Student: The target is an HTH arsR-type domain-containing protein from Thermotogota, possibly a single domain of it: MNNWLVDIFKALGCEWRIEILKTIAAGKANCLCQLEPLFPLDKTTLSRHIKALVRAGLLLQRKKGVLVELEISSPEVLELISLATKIAKKQKGL

The starting nanobody, numbered sequentially along its chain, is: QVQLAESGGGLVQAGGSLRLSCAASGRISDFANMGWFRQAPGKERDFVAGIARILDEIYYADSVKGRFTITRDNYKNTLYLQMDSLKPEDTAVYYCKGNRFYSGSPGSYPVWGQGTLVTVSS

Computed backbone of the complex, before any changes:
């Protein structure tokens, strides 16, 4: 019940899932079919990462007819990634 | 709802330059991303350039890298596309697009401008 915060950080603890979020956030892709050519991952692995992000509340899936569209759930997701990046850059003196 | 309005299109000779503007009726800091797309006659709408709110990351289509520059002015709520070394192949209707977050609710939605025609003559 009270593991939702841990679930968020577990979902973000993967380089591929961070890159998927960035790709969707940039507007470069909004579905699995558009993500497939951008990543060196098979369809099953990519789908599993997407599901993990959806379960953690970082992505939303929205059906529009036969299409399943993906979107960043809120601006706070972007702020979280940006803040973590700032922390990392300060550690590196950048 | 926030609206996007493009301007700056026109007729230009090959090798010339144009600067497109996309004025938003609201705060562009509320967009997850903004970008430019183009549609040549009889073709699908193609990505040209984009800028993401996350880390202000900028992306270009390979066909325009080194010739086009996207910039964003959050103070003026305007997105720009500087197009240099224009080629006849760049002839298209150019559209501004952004994905805007809902206020107070999860999710985002696309907003498209109406487009501005760029014609590059040989």
């Amino acid at each position: 019940m009270n593991n939702w915060l841990v679930d968020i950080f577990k979902a973000l603890g993967c380089e591929w899932r961070i890159e998927i979020l960035k790709t969707i956030a940039a507007g470069k892709a909004n579905c699995l079919c558009q993500l497939e050519p951008l990543f060196p991952l098979d369809k099953t692995t990519l789908s599993r990462h997407i599901k993990a992000l959806v379960r953690a509340g970082l992505l939303l899936q929205r059906k529009k007819g036969v299409l399943v569209e993906l979107e960043i759930s809120s601006p706070e997701v972007l702020e979280l990634i940006s803040l973590a990046t700032k922390i990392a850059k300060k550690q590196k003196g950048l | 709802q926030v609206q996007l309005a493009e301007s700056g299109g026109g007729l230009v000779q090959a090798g010339g330059s144009l600067r497109l503007s996309c004025a938003a009726s609201g705060r562009i800091s509320d967009f997850a991303n903004m970008g430019w797309f183009r549609q040549a006659p009889g073709k699908e709408r193609d990505f040209v350039a984009g800028i993401a709110r996350i880390l202000d990351e900028i992306y270009y289509a390979d066909s325009v890298k080194g010739r086009f520059t996207i910039t964003r002015d959050n103070y003026k709520n305007t997105l720009y596309l500087q197009m240099d070394s224009l080629k006849p192949e760049d002839t298209a209707v150019y559209y501004c697009k952004g994905n805007r977050f809902y206020s107070g609710s999860p999710g985002s939605y696309p907003v498209w401008g109406q487009g501005t025609l760029v014609t590059v003559s040989s």

All structures and outcomes here come from prediction rather than measurement, so real binding may differ.

The first candidate is I54S, in the nanobody's CDR2, where I54 rests against target I81. What happens?

Tutor: It comes out behind the start in the prediction, with no dependable binding pose. Serine is small and polar, so it probably gives up a useful hydrophobic contact.

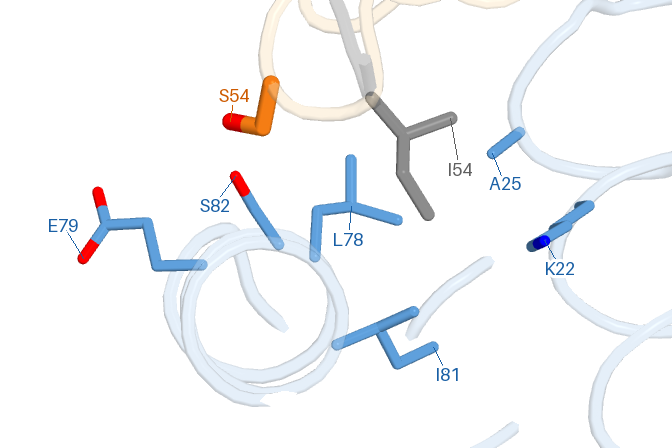
Close-up of I54S near I81 and L78, with the old side chain gray, the new one orange and target residues blue. The close-ups each come from a single predicted structure, whose polar contacts are dashed; the text follows the consensus of the predictions, so the two can differ.

Student: What about G107D in CDR3? G107 makes a backbone-to-backbone hydrogen bond with target S73.

Tutor: The model finds this less likely to bind and cannot place it confidently. Glycine may allow a close backbone approach that aspartate hinders.

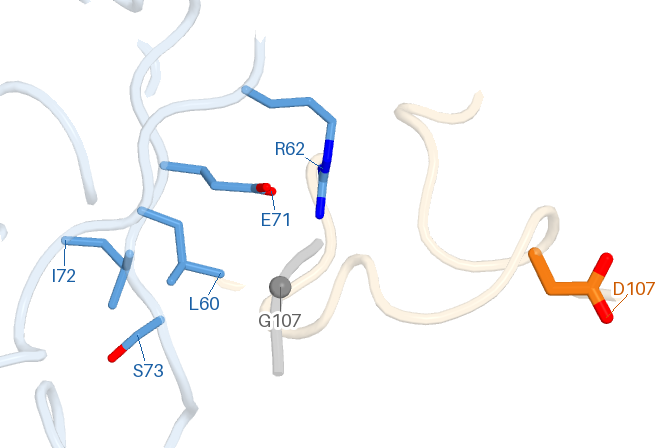
G107D beside target R62, E71 and S73.

Student: Next is E57L+Y59K+F101W. In CDR2, E57 grazes target K22 and Y59 lies against A26 and K28. CDR3's F101 sits on target I72, S74, P75 and L78.

Tutor: That is predicted to impair binding, leaving the pose uncertain. Lysine could repel target K28, or tryptophan could crowd the phenylalanine's site, but their effects can't be separated.

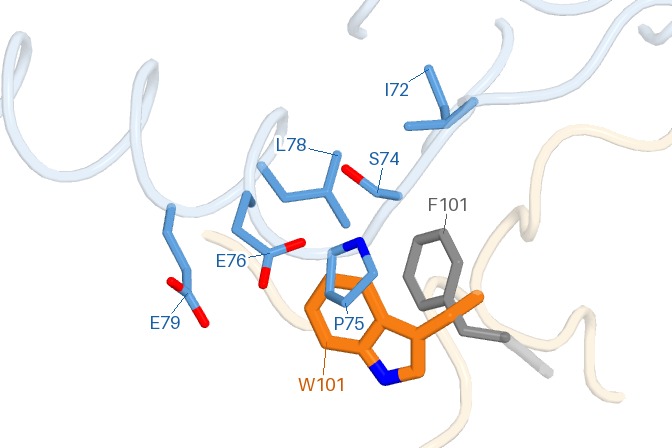
F101W among target I72, S74, P75 and L78.

Student: And Y59F+N99R? Y59 contacts target A26 and K28, while N99 in CDR3 only brushes G27.

Tutor: The pair comes out ahead in the prediction and becomes the best design so far. R99 forms a salt bridge with target E71, and F59 covers K22, T23, A26 and K28. The pose shifts: framework F47 meets target G27 and K28, and A52 reaches A25. Meanwhile, the nanobody's R53 leaves target L78 and E79, and I54 leaves I81. The new charge pair and packing plausibly outweigh those losses, though neither mutation is isolated.

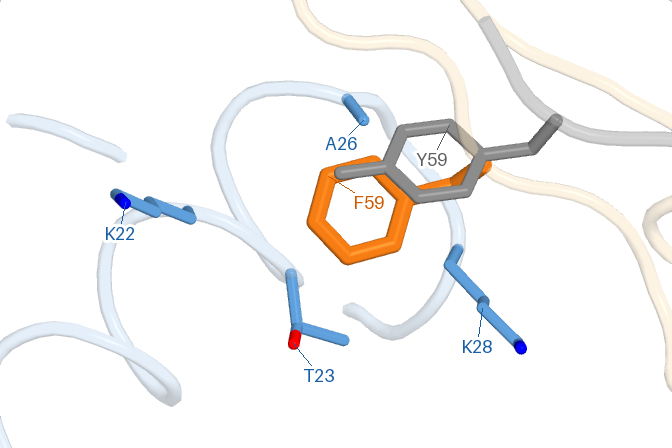
Y59F beside target K22, T23, A26 and K28.

Student: Building on that, how does G50I+S108F fare? G50 in CDR2 hardly reaches target A26, and S108 in CDR3 hydrogen-bonds to E71 through both backbone and side chain.

Tutor: It falls far behind in the prediction, and no reliable pose emerges. Phenylalanine lacks the hydroxyl that bonds to target E71, and isoleucine may not fit where glycine does.

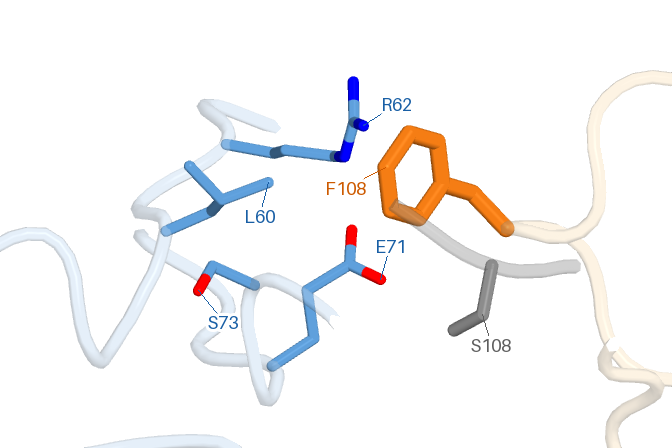
S108F near target R62, E71 and S73.

Student: Then A52M+F101M? CDR2's A52 sits against target A25 and A26, and F101 against I72, S74 and P75.

Tutor: By the model, it is much less likely to bind, and its placement is unclear. Methionine may be too long at 52, or a poor substitute for the flat ring at 101.

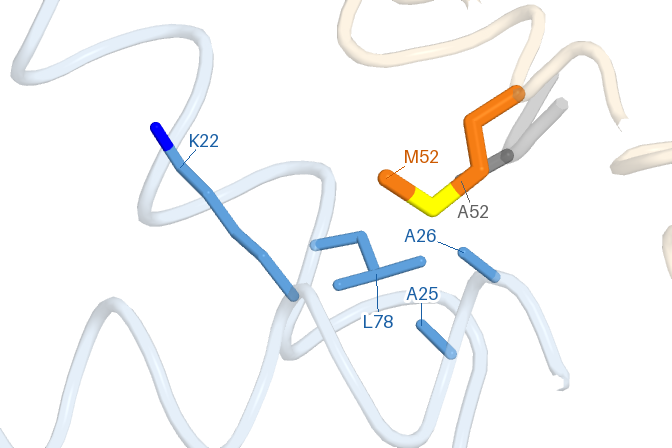
A52M near target K22, A25 and A26.

Student: Consider A52W+E57W. A52 touches those same target alanines, while E57 now has a salt bridge with K22 and lies near the like-charged E19.

Tutor: Predicted binding is greatly impaired, with no trustworthy pose. The salt bridge becomes impossible, and tryptophan probably overfills alanine's space against the target helix.

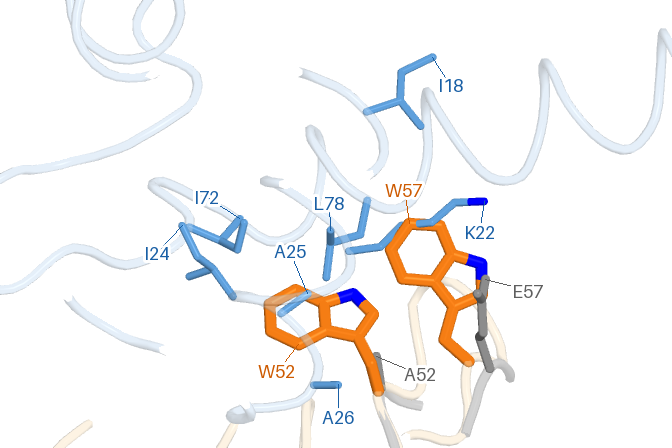
A52W and E57W near target K22, A25 and A26.

Student: What does E57L do alone, replacing that glutamate between target K22 and E19?

Tutor: It comes out far behind in the prediction, without a settled pose. In this design, the attraction to target K22 seems to matter more than any repulsion from E19.

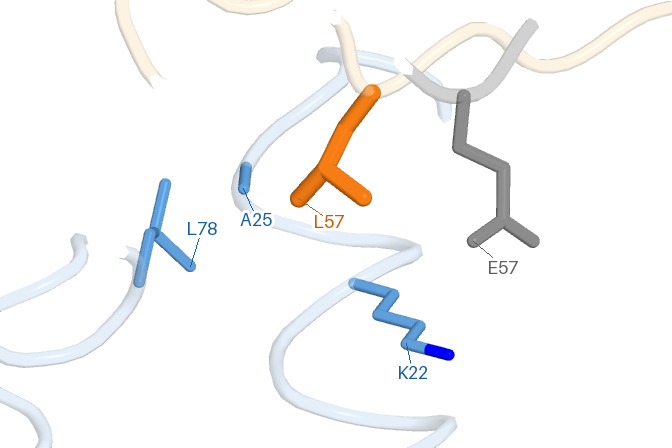
E57L near target K22, A25 and L78.

Student: Now N33I+P106R+G107N. N33 in CDR1 hydrogen-bonds to the backbone of target A25. CDR3's P106 skims target L60, R62 and S73, and G107 bonds to the S73 backbone.

Tutor: This candidate is far less likely to bind, by the model, which leaves its position unresolved. Replacing both proline and glycine may reshape the loop, and arginine could repel target R62. Isoleucine also cannot make asparagine's hydrogen bond.

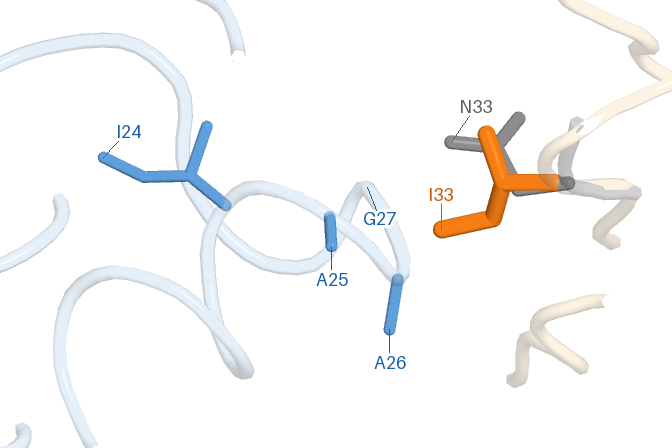
N33I beside target A25, A26 and G27.

Student: How about E57D+F59Y+S108G? E57 pairs with target K22, F59 covers K22, T23, A26 and K28, and S108 bonds to E71.

Tutor: The prediction puts it far behind, with no convincing pose. Aspartate keeps the charge but has less reach, and glycine removes the hydroxyl facing target E71. Either could contribute, and tyrosine's share is unknown.

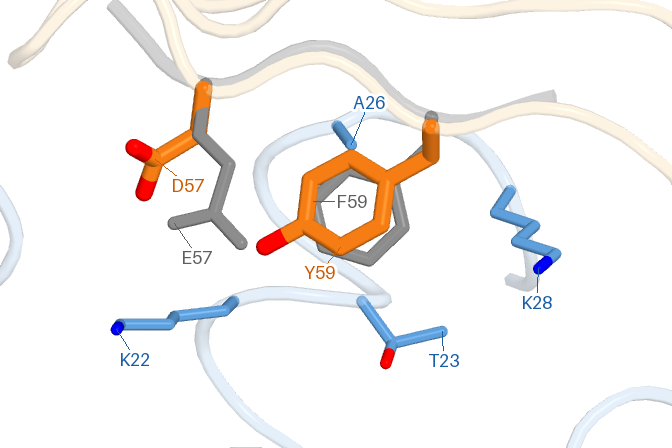
F59Y and E57D near target K22, T23, A26 and K28.

Student: Next comes A32Y+S103P, in CDR1 and CDR3. Neither original residue touches the target consistently.

Tutor: This is predicted to improve binding and becomes the best design so far. Y32 settles against target A25 and L78, and the nanobody's E57 no longer lies close to target E19. P103 makes no steady contact. The ring probably buries more hydrophobic surface, but proline might also help by stiffening its loop.

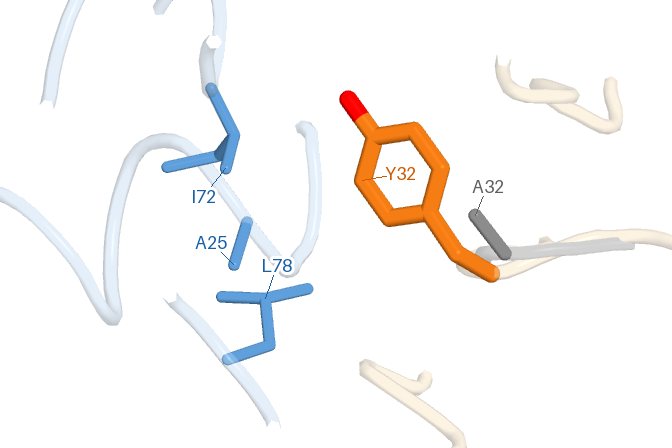
A32Y beside target A25, I72 and L78.

Student: From there, what about Y32G+G50W+P106I? Y32 lies on target A25 and L78, G50 just brushes A26, and P106 grazes L60, R62 and S73.

Tutor: It is much less likely to bind, by the model, and has no well-defined pose. The tyrosine's packing is gone, tryptophan may crowd position 50, and losing proline may loosen CDR3.

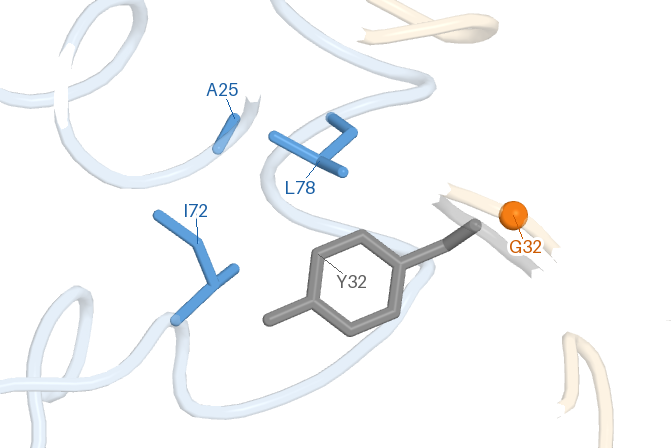
Y32G near target A25, I72 and L78.

Student: And E57L+F59Y+P110S? E57 packs against target K22 and makes its salt bridge, F59 spans K22, T23, A26 and K28, and CDR3's P110 has no lasting contact.

Tutor: It comes out ahead in the prediction, making it the best design so far. L57 still packs against target K22. Y59 hydrogen-bonds to target E19 and touches K22, A26 and K28, while S110 has no steady partner. E57L alone was strongly unfavorable earlier, so its effect seems to depend on context. The new hydrogen bond may compensate, as might P110S or the inherited A32Y+S103P.

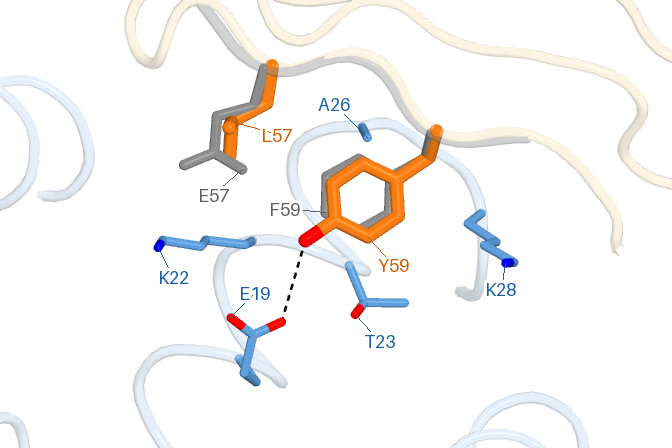
F59Y and E57L near target E19, K22, A26 and K28.

Student: What of N33L+R99W+F101E? N33 bonds to the target's A25 backbone and touches A25 and A26. R99 pairs with target E71, and F101 covers I72, S74, P75 and L78.

Tutor: A large loss of binding is predicted, and the pose is in doubt. The hydrogen bond and salt bridge are ruled out, and glutamate brings charge to a mostly nonpolar patch, which is probably costly.

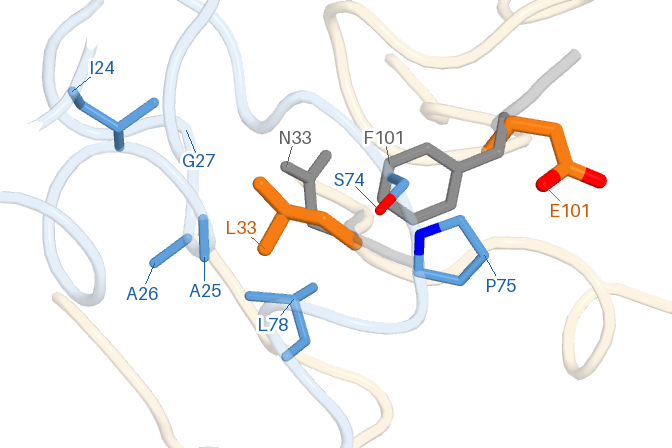
F101E and N33L near target A25, A26, P75 and L78.

Student: Then N33M+L55Y? N33 has those same contacts with target A25 and A26, and CDR2's L55 nestles against K22, L78, I81 and S82.

Tutor: It comes out about level in the prediction, so it is not carried forward. M33 lacks the hydrogen bond but touches target A25, A26 and G27. Y55 makes a backbone hydrogen bond to target S82 and reaches T85 and K89. The nanobody's I54 trades target E79 for K22 and I81, and Y59 gains T23. Gains and losses seem to cancel, so N33's hydrogen bond looks replaceable.

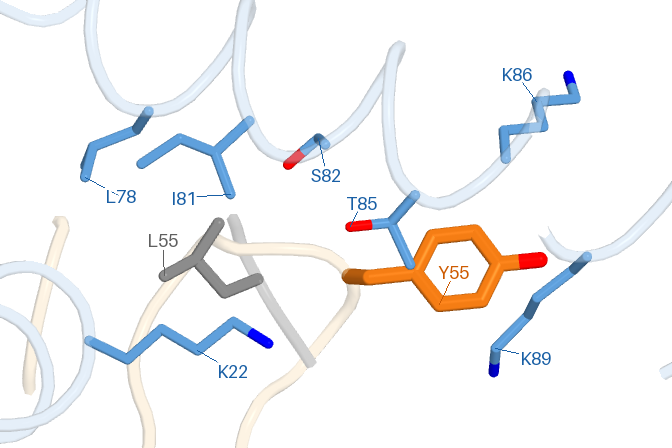
L55Y near target I81, S82, T85 and K89.

Student: How does Y32W+P106A do? Y32 rests on target A25 and L78, and P106 lightly touches L60, R62 and S73.

Tutor: The model makes it far less likely to bind. W32 contacts target P75 instead, while A106 keeps proline's faint contacts. Y59 gains target T23, but N33 loses A26, and A52 loses both A25 and A26. The larger ring may push the nanobody off these alanines, though a more flexible CDR3 could contribute.

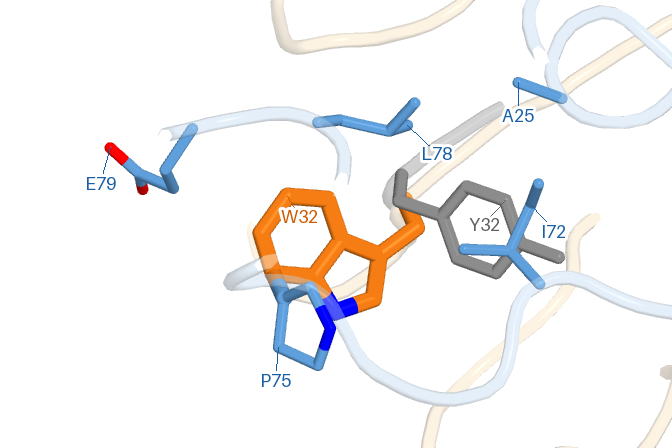
Y32W near target A25, P75 and L78.

Student: And Y32G+N33G? Y32 contacts target A25 and L78, while N33 bonds to the A25 backbone and touches A25 and A26.

Tutor: This is predicted to impair binding severely, and no clear pose results. Adjacent glycines remove the side chains surrounding target A25 and probably make CDR1 floppier.

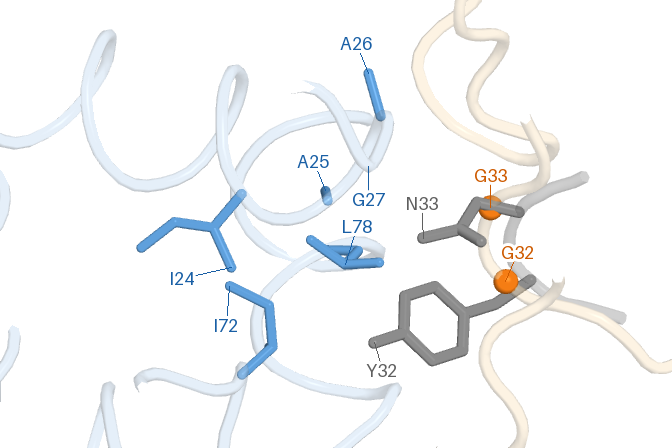
N33G and Y32G near target A25, A26 and L78.

Student: What about Y59L alone? Y59 hydrogen-bonds to target E19 and lies against K22, A26 and K28.

Tutor: By the model it is more likely to bind, and it becomes the best design so far. L59 keeps only the packing on target A26 and K28, so the bond to E19 is dispensable here. A compact hydrophobic side chain may fit better, but the contacts alone don't explain the gain.

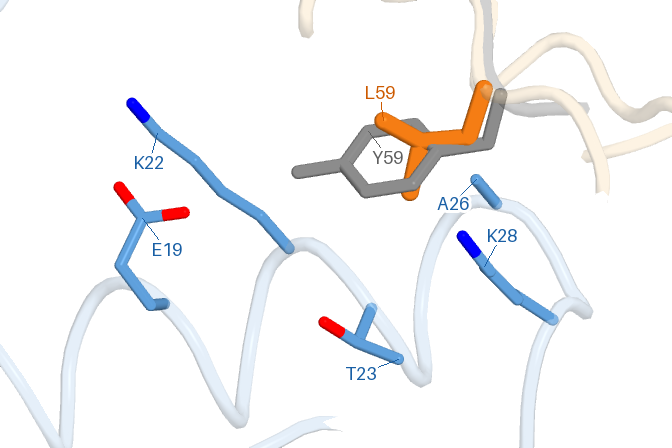
Y59L near target E19, K22, A26 and K28.

Student: Now I51L+L59S+G107E. CDR2's I51 barely reaches target A26, L59 rests on A26 and K28, and G107 bonds to the S73 backbone.

Tutor: It lands far behind in the prediction. L51 remains marginal, S59 only grazes target A26 and K28, and E107 loses the backbone bond, merely brushing R62. I54 gains target P75 and F101 gains S73, but Y32 loses A25, while N33 and A52 lose A26. Weakening both the packing and the backbone pairing probably unseats the nanobody.

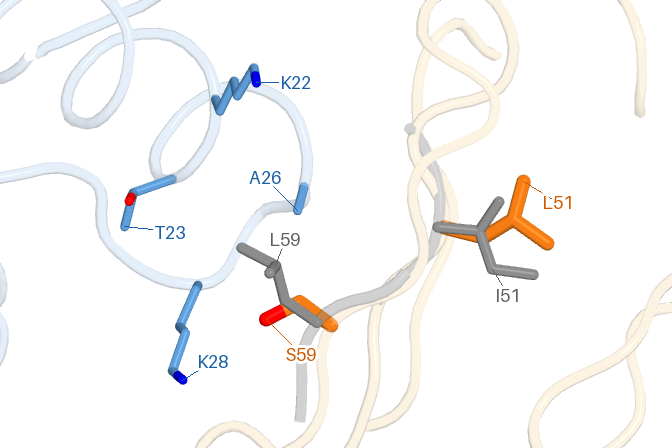
L59S and I51L near target K22, A26 and K28.

Student: Which design is best overall?

Tutor: The one carrying A32Y+E57L+Y59L+N99R+S103P+P110S. It is far ahead of the start in the prediction, with a confidently modelled interface: QVQLAESGGGLVQAGGSLRLSCAASGRISDFYNMGWFRQAPGKERDFVAGIARILDLILYADSVKGRFTITRDNYKNTLYLQMDSLKPEDTAVYYCKGRRFYPGSPGSYSVWGQGTLVTVSS

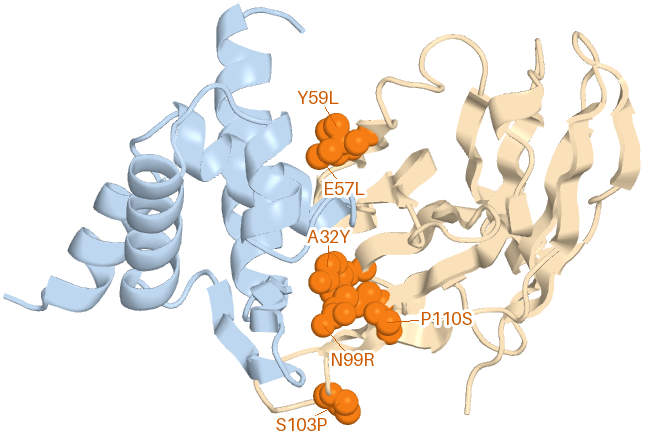
The whole final complex, with the target pale blue, the nanobody pale orange and side chains that differ from the start as orange spheres.

Student: So what does this target want from a binder?

Tutor: The predictions favor close packing around target A25 and A26, using the nanobody's Y32, N33 and small A52. Hydrophobic I54, L55 and F101 surround target L78. Leucine at 59 suits target A26 and K28, alongside framework F47, and leucine at 57 can cover K22, though only in a supportive context. On the polar side, they favor R99 and S108 facing target E71, with glycine at 107 pairing with the S73 backbone.

They disfavor serine at 54 and aspartate at 107. With less certainty, since these mutations came in combinations, they also argue against bulk at 50 and 52, glycine or tryptophan at 32, serine or lysine at 59, and replacing F101, P106 or S108.